The target is a response regulator receiver domain-containing protein from Aquimonas.

Target sequence: MSGDKGQGLRLLHVEDDPAIRAIARIALTQVGQFTLLSCASGAEALENAPGFDPHILLLDVMMPGMDGPTTLRGLAGRMPLEDRLVMFMTAKVQPSDIEAYRAEGAQGVIIKPFDAMRLYRTVLDEWEALRERRSRA

Starting minibinder sequence: LSARERRRIELAEFIAEEETILEWLRDLLRFARREGDAELFRETKRIRRAVRRRKARHIRELRA

Modelled complex:
Amino acid sequence: MSGDKGQGLRLLHVEDDPAIRAIARIALTQVGQFTLLSCASGAEALENAPGFDPHILLLDVMMPGMDGPTTLRGLAGRMPLEDRLVMFMTAKVQPSDIEAYRAEGAQGVIIKPFDAMRLYRTVLDEWEALRERRSRA
Amino acid sequence: LSARERRRIELAEFIAEEETILEWLRDLLRFARREGDAELFRETKRIRRAVRRRKARHIRELRA
């Protein structure tokens, strides 16, 4: 596989904090070389995600109004999520939280605070792991 | 908890988050300098200024 960064992969990022959203844009595009759609809310994501057709969905858990899990459920009703990587971003990770996120359809979590210079690698590692699991089925 | 107590907890959480964001921005500024990307460096500095201002406002409210 060519490229050791996110070239050719479409990533949807949903985050209500404008500063975190701006930092993630730099981390995922300038550093990670993904094709990025940034949404400020779950509602914006529901509206725009089907047309963007992301390979990867990175959803903040705690957002005003429509939280990450609710956003994911809404997306599942609007587009197929099979073969897409879904990850939540969260400040709290307890064993029961991990099980709940997996029950919602997430393949992993990113614990805040994250390293902005390594965020793209974390996402790529999970993408490659998902692809490997699916090729073995 | 009273509304005042909830707000004070919320402000403390915002300030802690802003401190973390400022650490991220320091790393990104070093990246932009290493890459020789002046436009990225200026954009990243602009974000840092906005976060510093936001943190200062939260600190003032917490102390009021």

All structures and binding outcomes described here are computed predictions, not measurements.

Predicted affinity for the p.Phe31Tyr variant goes down. Phe31, on the binder's first helix, packs against target Gln30, Val31 and Met117. Tyrosine keeps the last two but loses Gln30, and binder Leu28 slips off target Ile23. The added hydroxyl may fit poorly in this largely nonpolar patch. The starting sequence remains the working design.

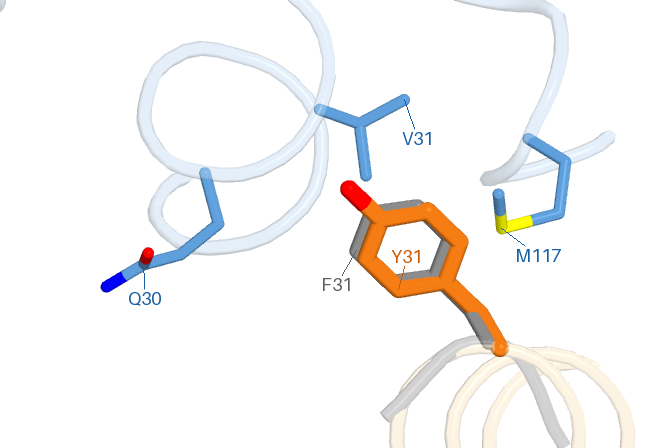
Binder p.Phe31Tyr beside target Gln30, Val31 and Met117, with the old side chain in gray, the new one in orange and target residues in blue. Dashes in these pictures mark polar contacts in a single prediction; some don't hold up in repeat predictions, and the text doesn't count them.

Carrying p.Glu35Lys, the binder is predicted to bind better than the working design. Glu35, on the first helix, has no steady partner, whereas the long, flexible lysine reaches target Gln30 and forms a hydrogen bond, a plausible source of the gain. Binder Leu28 loses target Ile23 here too, so that contact appears dispensable. Lys35 is carried forward.

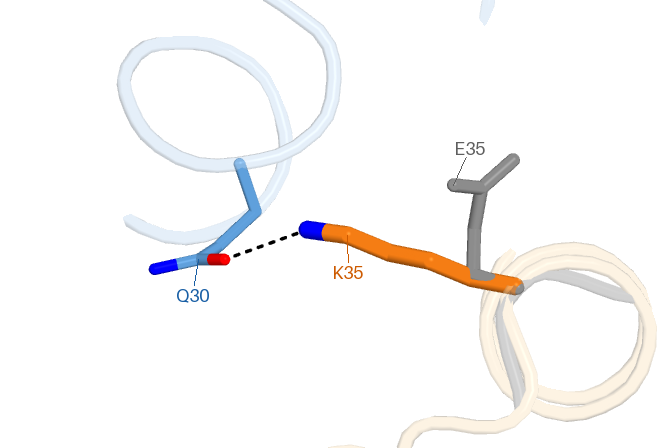
Binder p.Glu35Lys with target Gln30.

When you put p.Glu17Tyr+p.Arg54Phe into the binder, predicted affinity falls sharply. In the working design, binder Glu17 sits near the like-charged target Asp17, while Arg54, on the second helix, forms a salt bridge with that aspartate. With both replaced by aromatics, the model cannot place the binder reliably. Losing the bridge is a possible cause, but the two changes cannot be separated, and neither is kept.

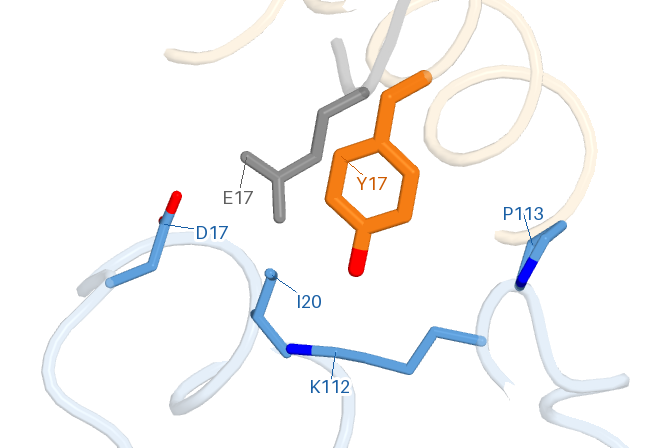
Binder p.Glu17Tyr with target Asp17, Ile20, Lys112 and Pro113.

Consider p.Arg54Tyr, which greatly worsens predicted binding. The salt bridge to target Asp17 disappears, and the tyrosine only grazes target Pro18. This single change suggests that the aspartate needs a positive partner, a role that a neutral ring cannot fill. Arg54 stays.

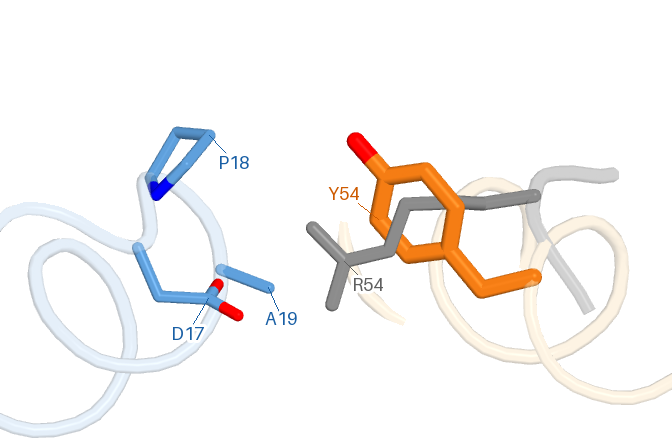
Binder p.Arg54Tyr with target Asp17, Pro18 and Ala19.

Predicted affinity for the p.Leu25Met+p.Leu40Glu variant drops steeply. Methionine preserves the contact that binder Leu25 makes with target Ile23. On the second helix, Leu40 rests against target Ile26 and Gln30, and glutamate hardly reaches either. Putting a charge where a hydrocarbon covered an isoleucine is the likelier problem, though the methionine may contribute. Both leucines are retained.

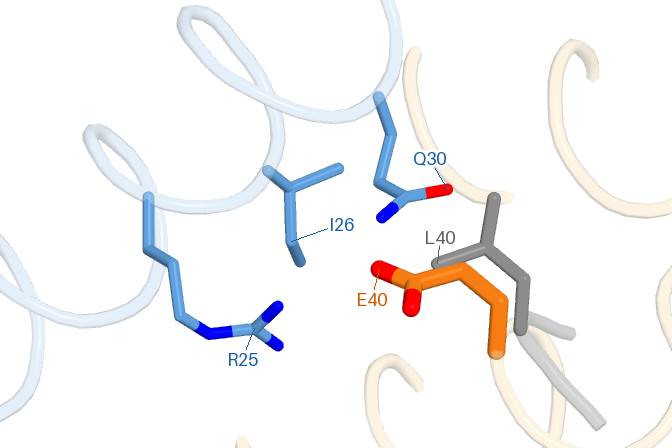
Binder p.Leu40Glu with target Arg25, Ile26 and Gln30.

With p.Thr20Glu+p.Glu43Arg+p.Arg54Ile, the binder is expected to bind far worse than the working design. Binder Thr20 had packed against target Pro113, while Glu43 and Arg54 had formed salt bridges with target Arg25 and Asp17. No dependable arrangement emerges for the variant. Chemically, it removes both charge pairs and could set one arginine against another, but the blame cannot be divided. All three changes are dropped.

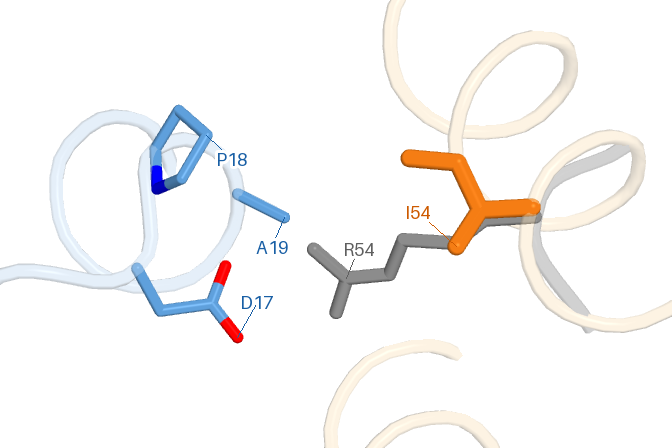
Binder p.Arg54Ile, laid onto the earlier design's pose, with target Asp17, Pro18 and Ala19.

Put p.Leu25Phe+p.Leu28Ala+p.Val51Ala into the binder and computed affinity falls a long way. Phe25 keeps target Ile23 and adds Ala19. However, Ala28 only brushes target Ile23 and Ile26, where leucine packed against Ile26 and Ala116, and position 51 loses its faint contact with target Ala19. Binder Ile21 also leaves target Ile23, and the Glu43 salt bridge breaks. A larger side chain beside a new cavity may shift the whole fit. The working design is unchanged.

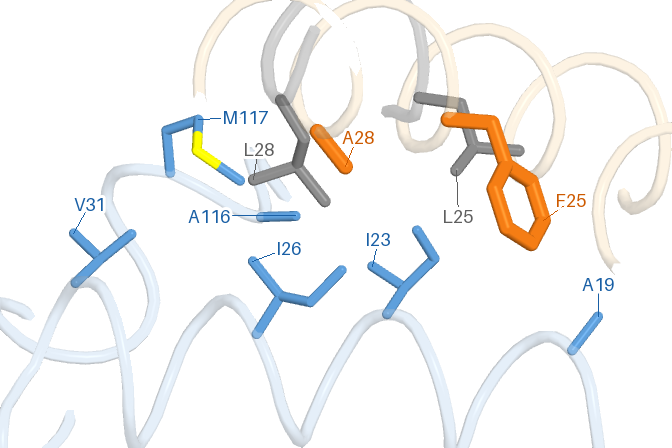
Binder p.Leu28Ala and p.Leu25Phe with target Ala19, Ile23, Ile26, Val31, Ala116 and Met117.

Consider p.Glu43Asp+p.Ile47Leu, which leaves predicted binding about the same. On the second helix, the shorter aspartate gives up the salt bridge to target Arg25. Leu47 keeps isoleucine's contact with target Ala22 and adds Ala19, which binder Ile21 now touches too. Either the bridge matters little or the extra packing offsets its loss. The pair is not adopted.

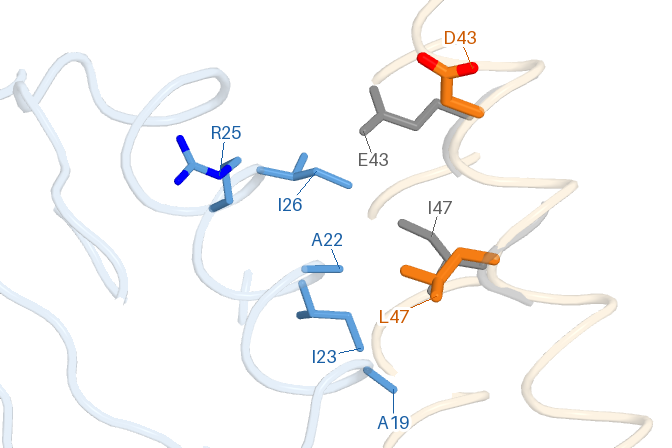
Binder p.Ile47Leu and p.Glu43Asp with target Ala19, Ala22, Ile23, Arg25 and Ile26.

Predicted affinity for the p.Phe31Trp+p.Lys35Glu+p.Arg54Gln variant is much lower. It enlarges the ring facing target Gln30, Val31 and Met117, removes the lysine that bonds to Gln30, and neutralizes the partner of target Asp17. The binder's placement becomes too uncertain for new contacts to be read. Because two of the changes remove apparently useful interactions, this says little about tryptophan itself. None is kept.

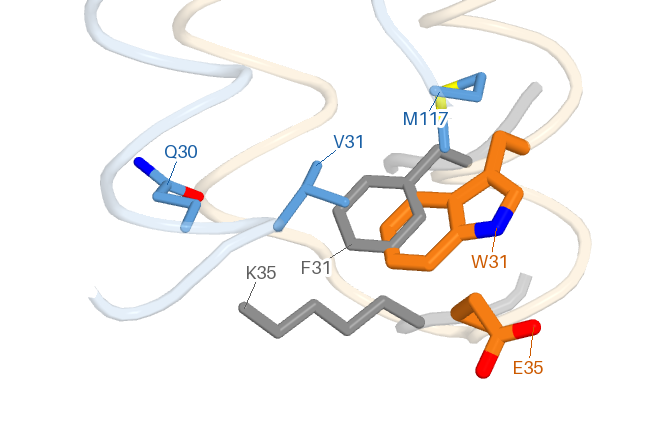
Binder p.Phe31Trp and p.Lys35Glu with target Gln30, Val31 and Met117.

Carrying p.Phe31Leu, the binder is modelled as binding far worse than the working design. Leucine holds on to target Met117 but loses Gln30 and Val31, and binder Lys35 no longer bonds to Gln30. A new contact between binder Asp27 and target Met117 does not compensate. Hydrophobicity alone seems insufficient here, and with tyrosine also losing ground, the site appears to suit the particular size and shape of phenylalanine. Phe31 stays.

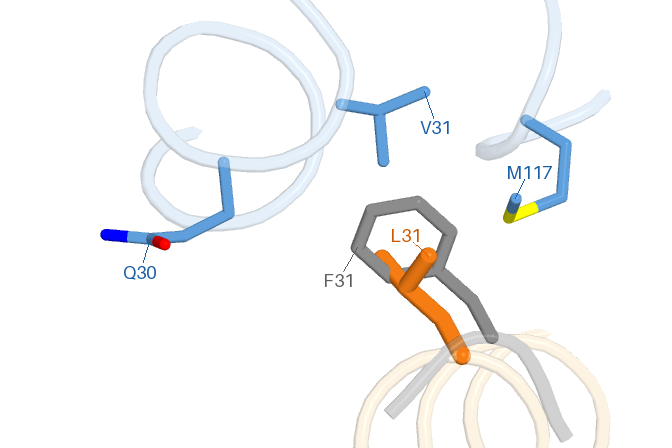
Binder p.Phe31Leu with target Gln30, Val31 and Met117.

When you introduce p.Arg63Leu, predicted affinity holds roughly steady. This position lies at the end of the binder's second helix, and neither side chain makes a lasting contact with the target, which probably explains the indifference. The working design keeps its arginine.

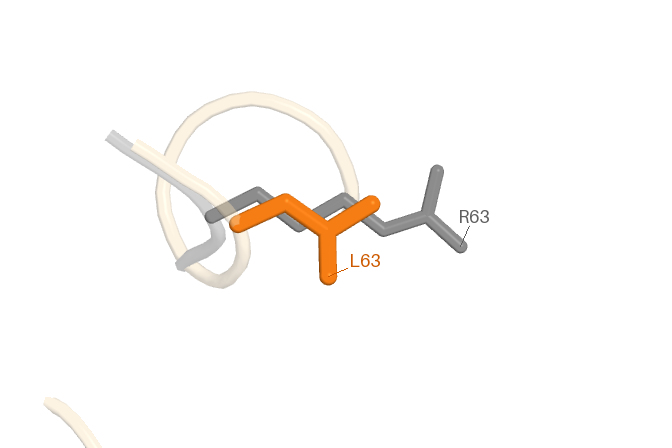
Binder p.Arg63Leu, with no target residue close enough to be drawn.

Consider p.Lys35Asn, which weakens predicted binding considerably. Asparagine can form hydrogen bonds, but it is shorter than lysine and loses the one to target Gln30. Binder Leu28 regains target Ile23 without rescuing the variant. Since glutamate also finds no partner from this position, lysine's reach, and perhaps its charge, seem to matter. Lys35 is retained.

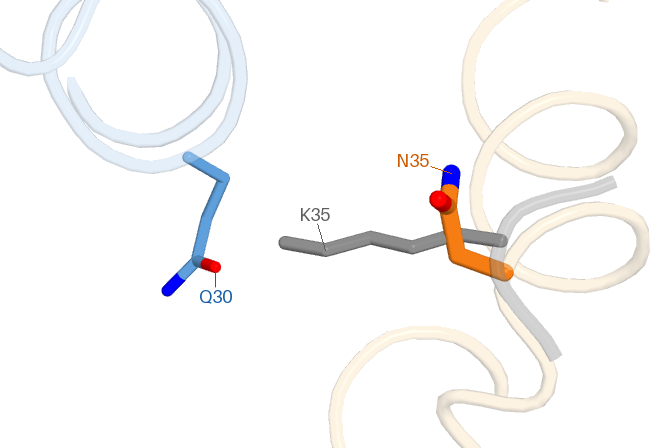
Binder p.Lys35Asn with target Gln30.

Predicted affinity for the p.Asp27Glu+p.Phe31Leu+p.Arg54Tyr variant falls heavily, and the model finds no trustworthy binding arrangement. The changes at 31 and 54 are each damaging alone, having cost packing around target Val31 and the bridge to target Asp17. Binder Asp27 lies near the like-charged target Asp115, and glutamate keeps that charge, but its own effect cannot be judged in this company. The variant is set aside.

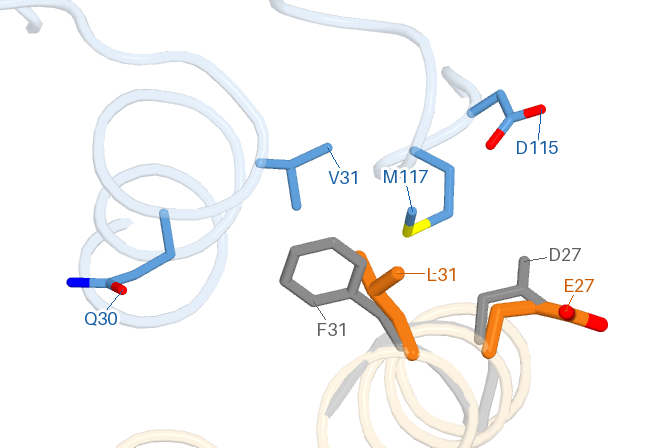
Binder p.Phe31Leu and p.Asp27Glu, laid onto the earlier design's pose, with target Gln30, Val31, Asp115 and Met117.

With p.Leu25Ile+p.Leu28Tyr+p.Arg34Val, the binder is expected to bind much worse than the working design. Ile25 still meets target Ile23, while Val34 loses arginine's slight contact with target Met117. Tyr28 keeps target Ile26 and Ala116, adds Ile23, Ala27, Val31 and Met117, and hydrogen bonds to the Ala116 backbone. Binder Asp27 and Ile47 gain target Met117 and Ile23, respectively, but binder Ile21 loses Ile23 and Trp24 loses target Pro113. The bulky ring may displace its neighbors, although the contacts do not clearly explain so large a loss. Nothing is carried forward.

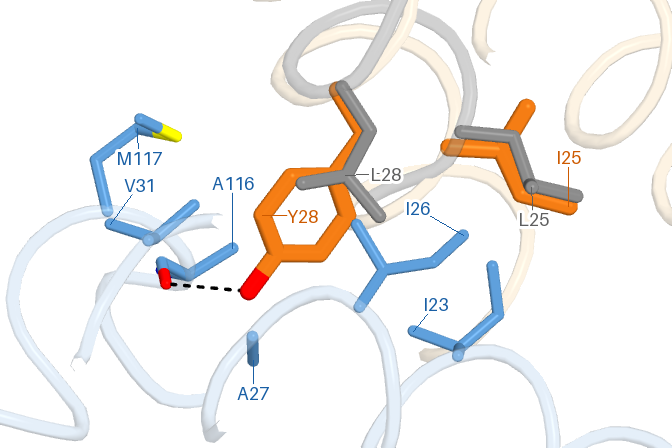
Binder p.Leu28Tyr and p.Leu25Ile with target Ile23, Ile26, Ala27, Val31, Ala116 and Met117.

When you put p.Leu40Phe into the binder, computed affinity falls sharply. Phenylalanine packs against target Ile26 and Gln30 just as leucine does, so the contacts do not account for the result. A rigid, wider ring may simply fit this spot less comfortably. Leu40 stays.

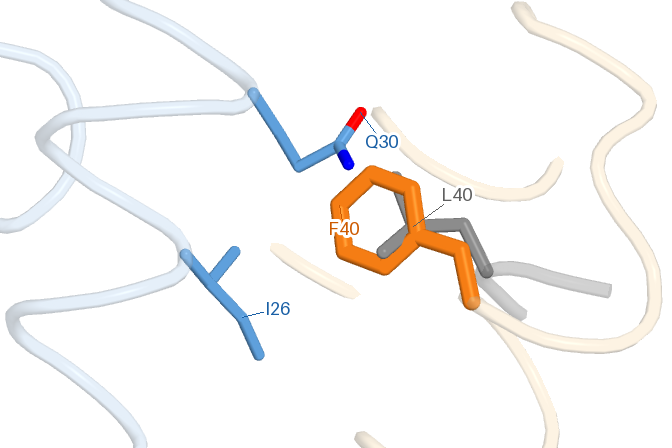
Binder p.Leu40Phe with target Ile26 and Gln30.

Consider p.Glu17Thr+p.Glu19Asn+p.Thr20Ile, which improves predicted binding. On the first helix, Thr17 removes a negative charge near target Asp17 and lightly touches that residue and target Ile20. Binder Ile20 offers target Pro113 a more hydrophobic surface than threonine did, and position 19 has no steady contact before or after. Binder Ile21 and Leu28 also pick up target Ala19 and Ile23, respectively. Less repulsion and better packing are both plausible causes, and no change can be credited alone. All three enter the working design.

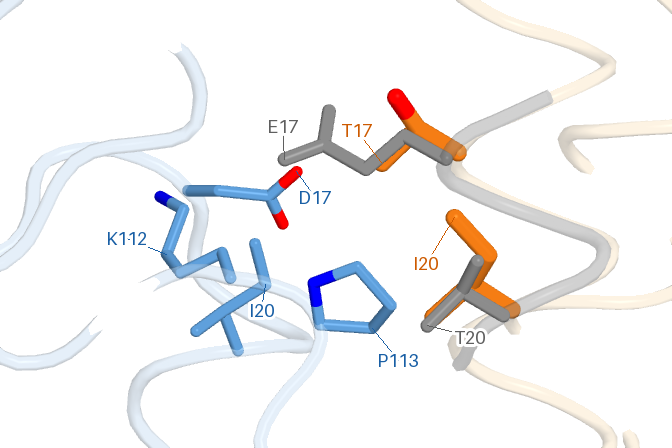
Binder p.Glu17Thr and p.Thr20Ile with target Asp17, Ile20, Lys112 and Pro113.

Predicted affinity for the p.Phe14Glu+p.Ile21Ala variant goes up. Binder Phe14 had no steady contact, and glutamate brings a like charge near target Asp17. Binder Ile21 had packed against target Ala19, Ile20 and Ile23, whereas alanine only skims Ile23. Binder Leu28 loses target Ile23, while Thr17 now packs against target Ile20. The smaller residue may let the helix settle differently, but these contacts do not readily explain a gain. Both changes are kept.

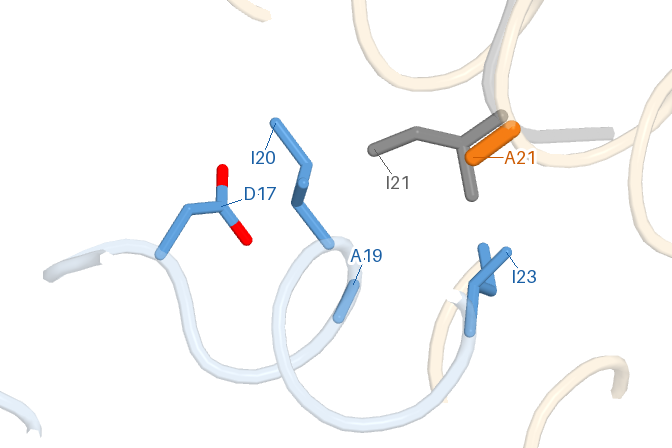
Binder p.Ile21Ala with target Asp17, Ala19, Ile20 and Ile23.

The best design overall carries p.Phe14Glu+p.Glu17Thr+p.Glu19Asn+p.Thr20Ile+p.Ile21Ala+p.Glu35Lys. It is predicted to bind far better than the starting design, and its interface is modelled with confidence.

Final sequence: LSARERRRIELAEEIATENIALEWLRDLLRFARRKGDAELFRETKRIRRAVRRRKARHIRELRA

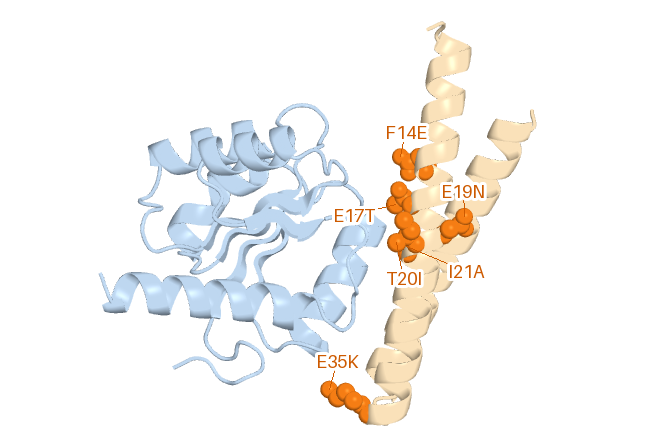
The whole final complex, with the target in pale blue, the binder in pale orange and side chains that differ from the start as orange spheres.

Against this target, the predictions favor a closely fitted hydrophobic face with charged partners at its edges. Binder Trp24 lies against target Ile20, Ile23, Pro113, Phe114 and Ala116 and hydrogen bonds to the Phe114 backbone, though no variant tests its replacement. Around it, aliphatic side chains at binder positions 20, 25, 28 and 47 cover target Pro113, Ile23, Ile26 and Ala22, respectively. Single changes support phenylalanine at 31, facing target Gln30, Val31 and Met117, and leucine at 40, facing target Ile26 and Gln30.

Among polar residues, the predictions favor arginine at binder position 54 to pair with target Asp17. They also favor lysine at 35, although its hydrogen bond to target Gln30 is not among the final model's steady contacts. The bridge from binder Glu43 to target Arg25 looks more negotiable. Small residues at binder positions 17 and 21 belong to improved combinations but are not tested alone.

The predictions argue against removing the charge at binder position 54, swapping the ring at 31 for leucine or tyrosine, shortening the side chain at 35, or placing phenylalanine at 40. Glutamate at 40 and either alanine or tyrosine at 28 are also suspect, though seen only in combinations. Extra contacts are no guarantee of better predicted binding, and a nearby like charge can be tolerated, as binder Glu14 and Asp27 are beside target Asp17 and Asp115.